The starting design was a 72-residue minibinder against a SPOR domain-containing protein from Archangiaceae.

Target sequence: MSNRAALLLCVLLSFGCNAPGPGNEQEQSALTRQFIRVTKEVPAFGGVTREDGAWVVSLLDPEQRESAEARLRDIFEEDAAHISVRVRAPRGSASEQMKEAARDVLGVPGVGTLDFDETTGYLRVGLVEVETLESAQARLDTLGIPRDQVLFQAEAPIVAR

Starting binder sequence: RPFPPYRPPTDEEDYEYVTEIDGILMEFYEDEDGNRYVRLLVRPEYYDRAERIARELEEEYGIFAHIIEVGR

The binder's fourth strand lay along a target strand, with backbone hydrogen bonds from Glu69 and Gly71 to target Leu114 and Gly112. Binder Ile68 rested on target Thr113 and Asp115. All structures and binding outcomes here were computed, not measured. Each candidate was made by editing the best binder so far, called the reference.

## Candidate 1

With threonine 10 to aspartate, tyrosine 17 to methionine, phenylalanine 28 to alanine and glutamate 69 to tyrosine, predicted affinity was maintained. Binder position 69 traded salt bridges to target Lys99 and Arg103 for packing against Phe116, while staying against Arg103. The pose shifted, and a new salt bridge from binder Glu51 to target Arg103 may have compensated.

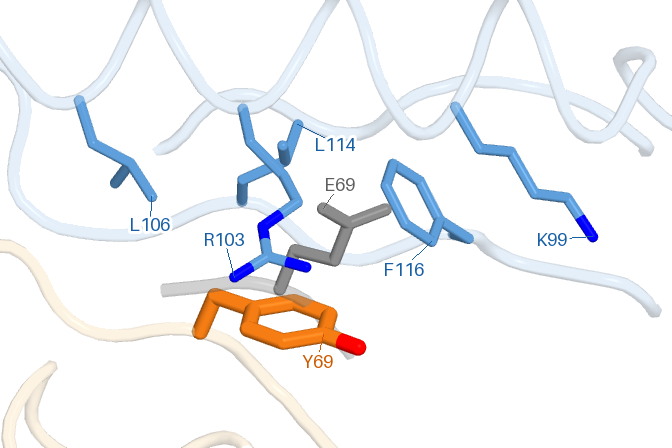
Glutamate 69 to tyrosine near target Lys99, Arg103 and Phe116, with the old side chain gray, the new one orange and target residues blue. Dashes in these pictures mark polar contacts in a single prediction; the text goes by what most predictions agree on, which may be fewer bonds.

## Candidate 2

Introduced into the reference, tyrosine 6 to asparagine, phenylalanine 28 to isoleucine, tyrosine 61 to tryptophan and valine 70 to tyrosine produced no net change in predicted binding. Binder Asn6 gained a hydrogen bond to target Asp115 while position 61 lost one to target Ala5, possibly an even exchange.

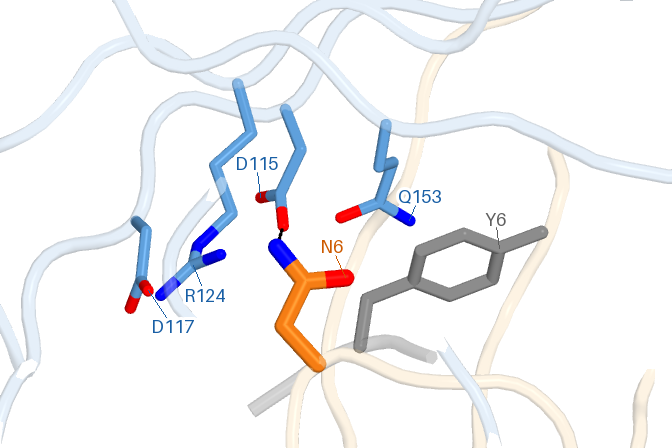
Tyrosine 6 to asparagine near target Asp115 and Arg124, with the old binder laid onto the new pose.

## Candidate 3

With proline 44 to glutamine, binding was expected to be comparable. This binder loop residue stayed against target Arg103 but left Leu106, which binder Glu69 now reached. The starting design remained the reference.

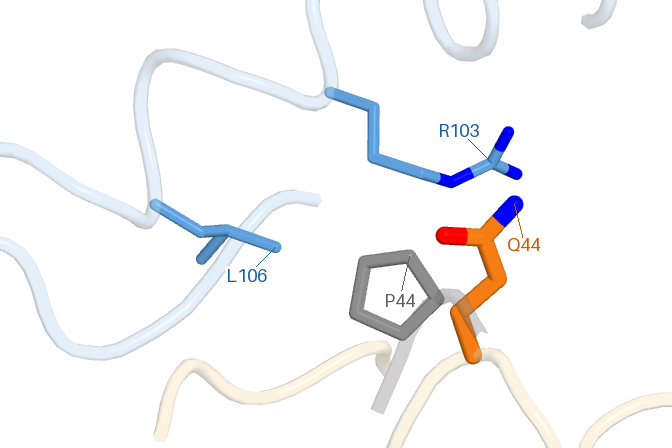
Proline 44 to glutamine beside target Arg103 and Leu106.

## Candidate 4

The variant with valine 18 to isoleucine and glycine 71 to alanine showed better predicted binding. Binder Ala71 kept the backbone bond to target Gly112 and added packing there and on Leu106. Its methyl group plausibly filled a small space, whereas binder Ile18 only grazed the target, but neither edit was tested alone. Both were carried forward.

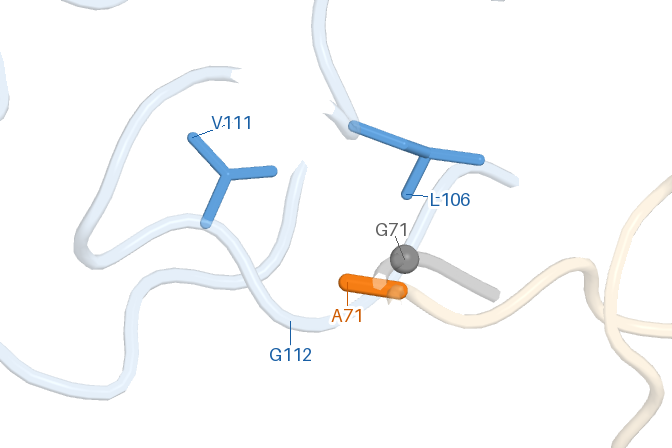
Glycine 71 to alanine beside target Leu106 and Gly112.

## Candidate 5

The computed verdict on isoleucine 68 to glycine was reduced binding. Packing against target Thr113 and Asp115 disappeared, and binder Ala71 lost its backbone bond to target Gly112. Isoleucine favors strands while glycine is flexible, so the edit probably loosened the pairing as well as removing surface.

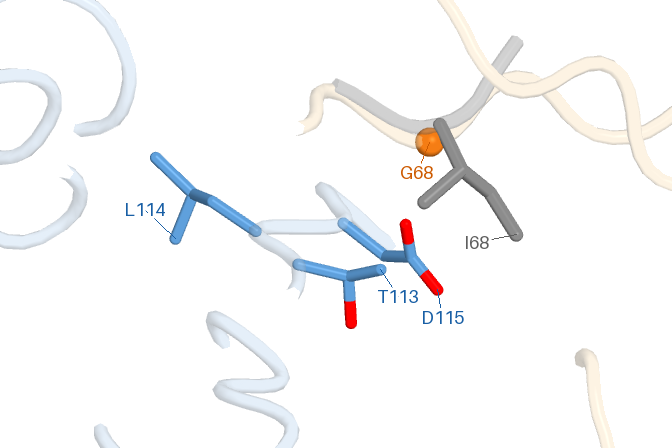
Isoleucine 68 to glycine beside target Thr113 and Asp115.

## Candidate 6

On this prediction, proline 9 to isoleucine, aspartate 31 to serine, glutamate 56 to glutamine and alanine 71 to aspartate would make binding far weaker. No reliable pose emerged, so contacts could not explain the loss. Removing binder Glu56's salt bridge to target Arg4 and placing a charge near target Leu106 were possible causes.

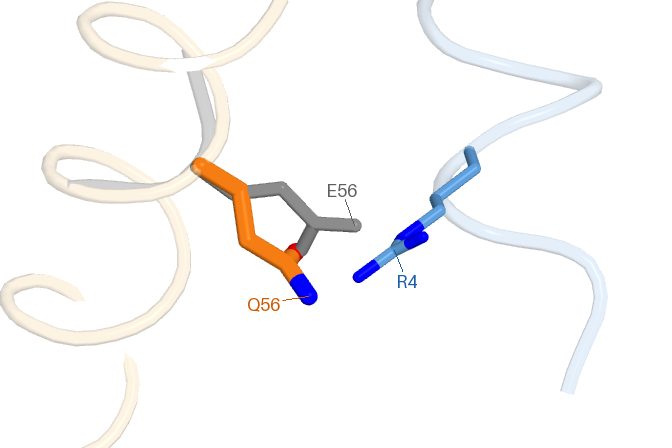
Glutamate 56 to glutamine near target Arg4, with the variant laid onto the earlier pose.

## Candidate 7

With proline 9 to valine, tyrosine 17 to proline, glutamate 56 to glutamine and alanine 71 to aspartate, predicted affinity decreased. Binder Asp71 kept its backbone bond but set a charge against hydrophobic target Leu106. Binder Gln56 lost the salt bridge to target Arg4, and position 9 left target Ile158. Proline may also have strained the binder's first strand.

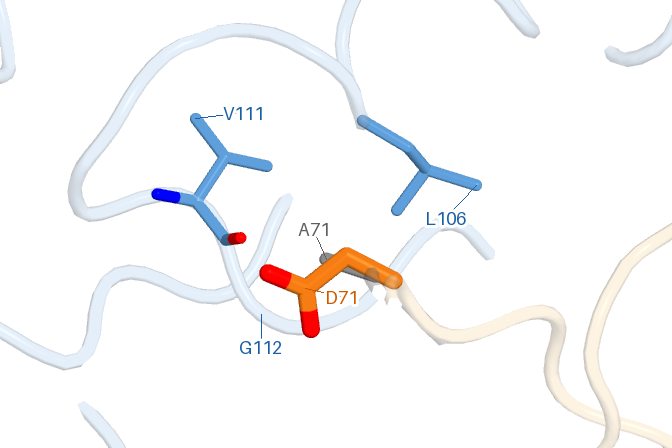
Alanine 71 to aspartate beside target Leu106 and Gly112.

## Candidate 8

Phenylalanine 3 to tyrosine and tyrosine 6 to leucine produced no net change in modelled binding. Binder Tyr3 settled against target Glu118 and Thr119, while position 6 still only skimmed the surface. Packing on that polar target loop apparently added little.

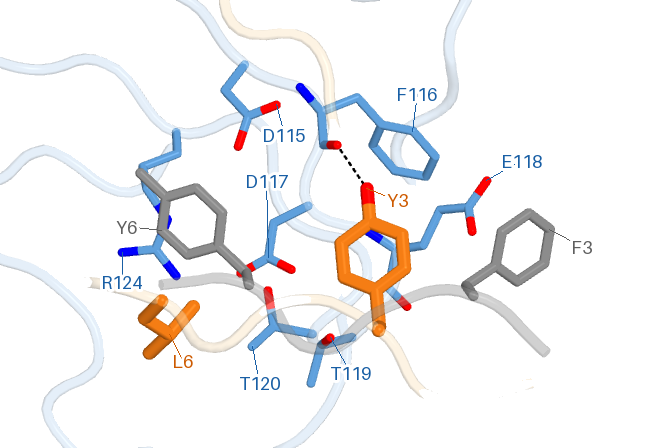
Tyrosine 6 to leucine and phenylalanine 3 to tyrosine near target Glu118, Thr119 and Arg124.

## Candidate 9

With threonine 10 to glycine, glutamate 27 to leucine, glutamate 69 to leucine and valine 70 to glutamine, binding was expected to be better. Binder Leu69 gave up the salt bridges, kept its backbone bond, and nestled among target Arg103, Leu106, Leu114 and Phe116. Binder Leu27 newly reached target Ile158. Leucine probably suited these largely nonpolar surfaces better than glutamate, although no edit was isolated. All four entered the reference.

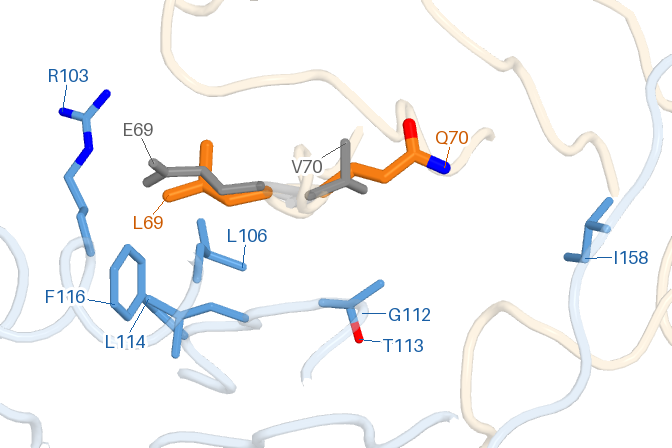
Glutamate 69 to leucine and valine 70 to glutamine near target Arg103, Leu106, Leu114 and Phe116.

## Candidate 10

The variant with tyrosine 15 to phenylalanine, threonine 19 to tryptophan, proline 44 to glutamine and isoleucine 68 to leucine showed much poorer predicted binding. Binder Leu68 kept isoleucine's partners, but position 19 left target Cys10, and the binder's N-terminal loop lost contacts as the pose moved. These changes did not readily explain so large a drop.

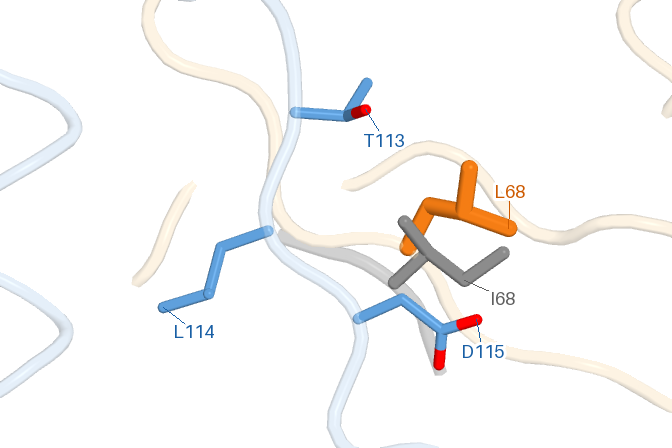
Isoleucine 68 to leucine beside target Thr113 and Asp115.

## Candidate 11

The computed verdict on tyrosine 6 to histidine, proline 9 to glutamate, glutamate 20 to lysine and leucine 57 to arginine was reduced binding. Binder Tyr6 had hydrogen-bonded to target Asp115 and lain against Arg124 and Gln153; histidine did neither. Binder position 57 also left target Leu7. A new hydrogen bond from binder Glu9 to target Gln153 seemingly fell short of compensating.

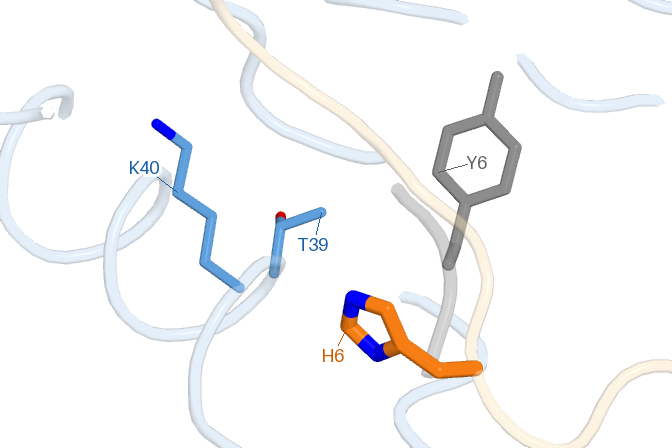
Tyrosine 6 to histidine near target Thr39 and Lys40, with the old binder laid onto the new pose.

## Candidate 12

On this prediction, leucine 27 to glycine and isoleucine 68 to phenylalanine would make binding weaker. Binder Gly27 had no side chain to cover target Ile158, and Phe68 kept target Asp115 but lost Thr113. Either loss of packing could have been responsible.

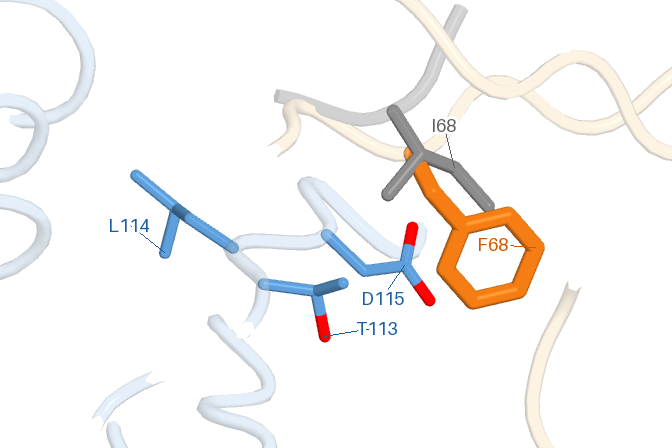
Isoleucine 68 to phenylalanine beside target Thr113 and Asp115.

## Candidate 13

The tyrosine 61 to glutamate variant's predicted affinity was maintained. This binder helix residue had only brushed target Leu8, so there was probably little to lose. The edit was not kept.

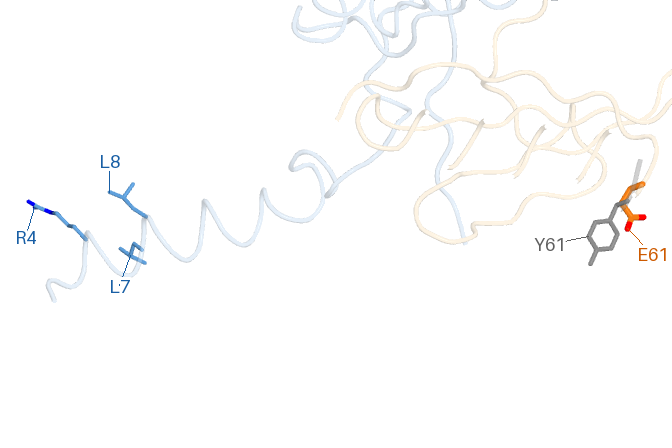
Tyrosine 61 to glutamate near target Arg4, Leu7 and Leu8.

## Candidate 14

Introduced into the reference, phenylalanine 3 to isoleucine, leucine 27 to valine, glutamate 56 to glutamine and leucine 69 to isoleucine produced a large loss in predicted binding. Binder Ile69 no longer pressed on target Arg103, the shorter Val27 scarcely reached target Ile158, and Ile3 lost the ring's packing. Length and branching appeared to matter beyond hydrophobicity, though each edit's share was unknown.

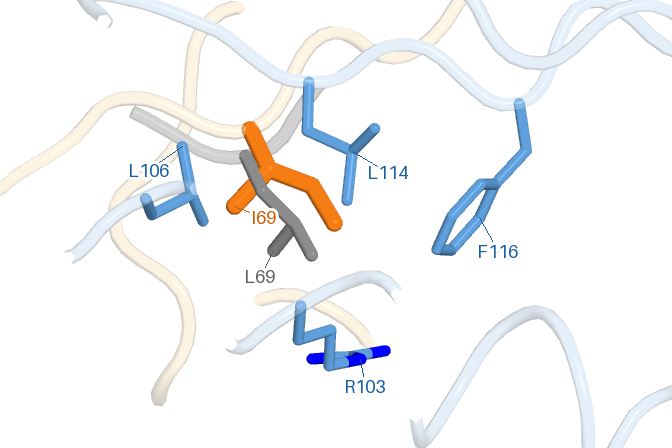
Leucine 69 to isoleucine among target Arg103, Leu106, Leu114 and Phe116.

## Candidate 15

With glutamine 70 to tyrosine and alanine 71 to tyrosine, binding was expected to be far poorer. Binder Tyr70 reached target Ile158, but Tyr71 lost the backbone bond to target Gly112 and close contact with Leu106. Tyr70 had been tolerated in candidate 2, making excess bulk at position 71 the likelier cause.

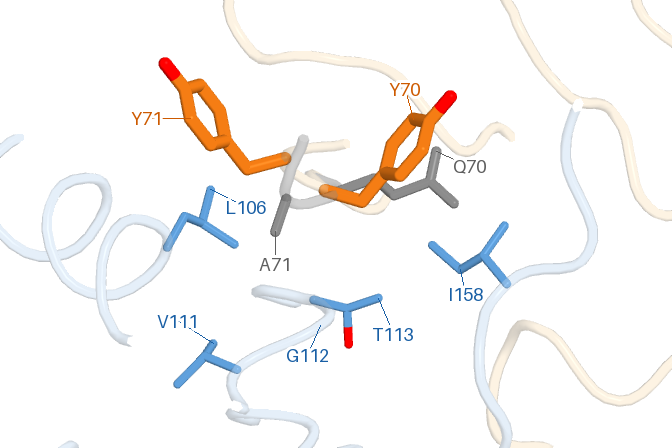
Glutamine 70 to tyrosine and alanine 71 to tyrosine near target Leu106, Gly112 and Ile158.

## Candidate 16

The variant with tyrosine 61 to phenylalanine and leucine 69 to arginine showed poorer modelled binding. Binder Arg69 kept its backbone bond but lost packing on target Leu106 and Leu114 and brought a like charge close to target Arg103. Since binder position 61 had been tolerant, arginine was the probable cause.

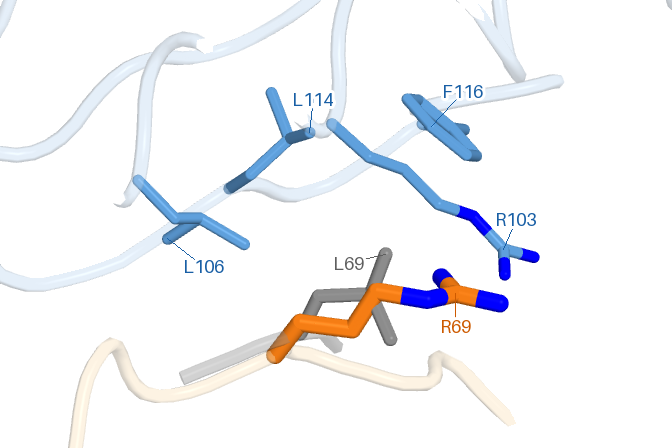
Leucine 69 to arginine among target Arg103, Leu106, Leu114 and Phe116.

## Candidate 17

The computed verdict on proline 9 to leucine was improved binding. Binder Leu9 lay against target Glu155 and Ile158, which proline had only grazed, and in the shifted pose binder Tyr6 hydrogen-bonded to target Gln153. The longer nonpolar side chain probably covered target Ile158 more fully. The edit was kept.

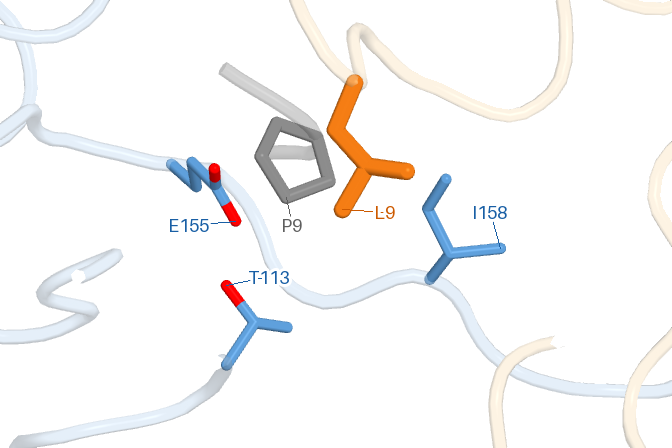
Proline 9 to leucine near target Thr113, Glu155 and Ile158.

## The resulting design

Candidate 17 was the best overall, with far better predicted binding than the start. It carried the new binder residues Leu9, Gly10, Ile18, Leu27, Leu69, Gln70 and Ala71, and its interface was modelled with confidence.

Final binder sequence: RPFPPYRPLGDEEDYEYITEIDGILMLFYEDEDGNRYVRLLVRPEYYDRAERIARELEEEYGIFAHIILQAR

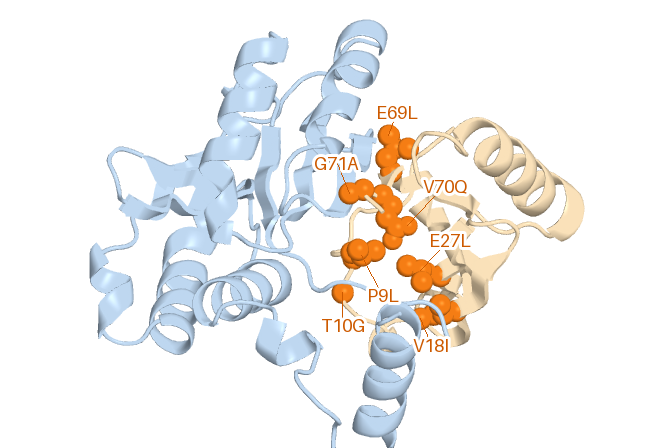
The final complex, with the target pale blue, the binder pale orange and side chains that differ from the start as orange spheres.

The predictions favored a binder strand paired with target Gly112 and Leu114, carrying isoleucine at 68 over target Thr113 and Asp115, leucine at 69 against target Arg103 and Phe116, and a small alanine at 71 beside target Leu106. They also favored leucines at binder positions 9, 25 and 27 around target Ile158. Binder Tyr6 and His66 supplied hydrogen bonds to target Gln153 and Asp115. Among these, only Leu9 and Ile68 were supported by single edits, and Leu25 and His66 were never varied.

Binder positions 44 and 61 each tolerated a lone polar replacement. The predictions disfavored glycine at 68 and, within combined edits, leucine or phenylalanine at 68, arginine or isoleucine at 69, charge or bulk at 71, and side chains shorter than leucine at 27.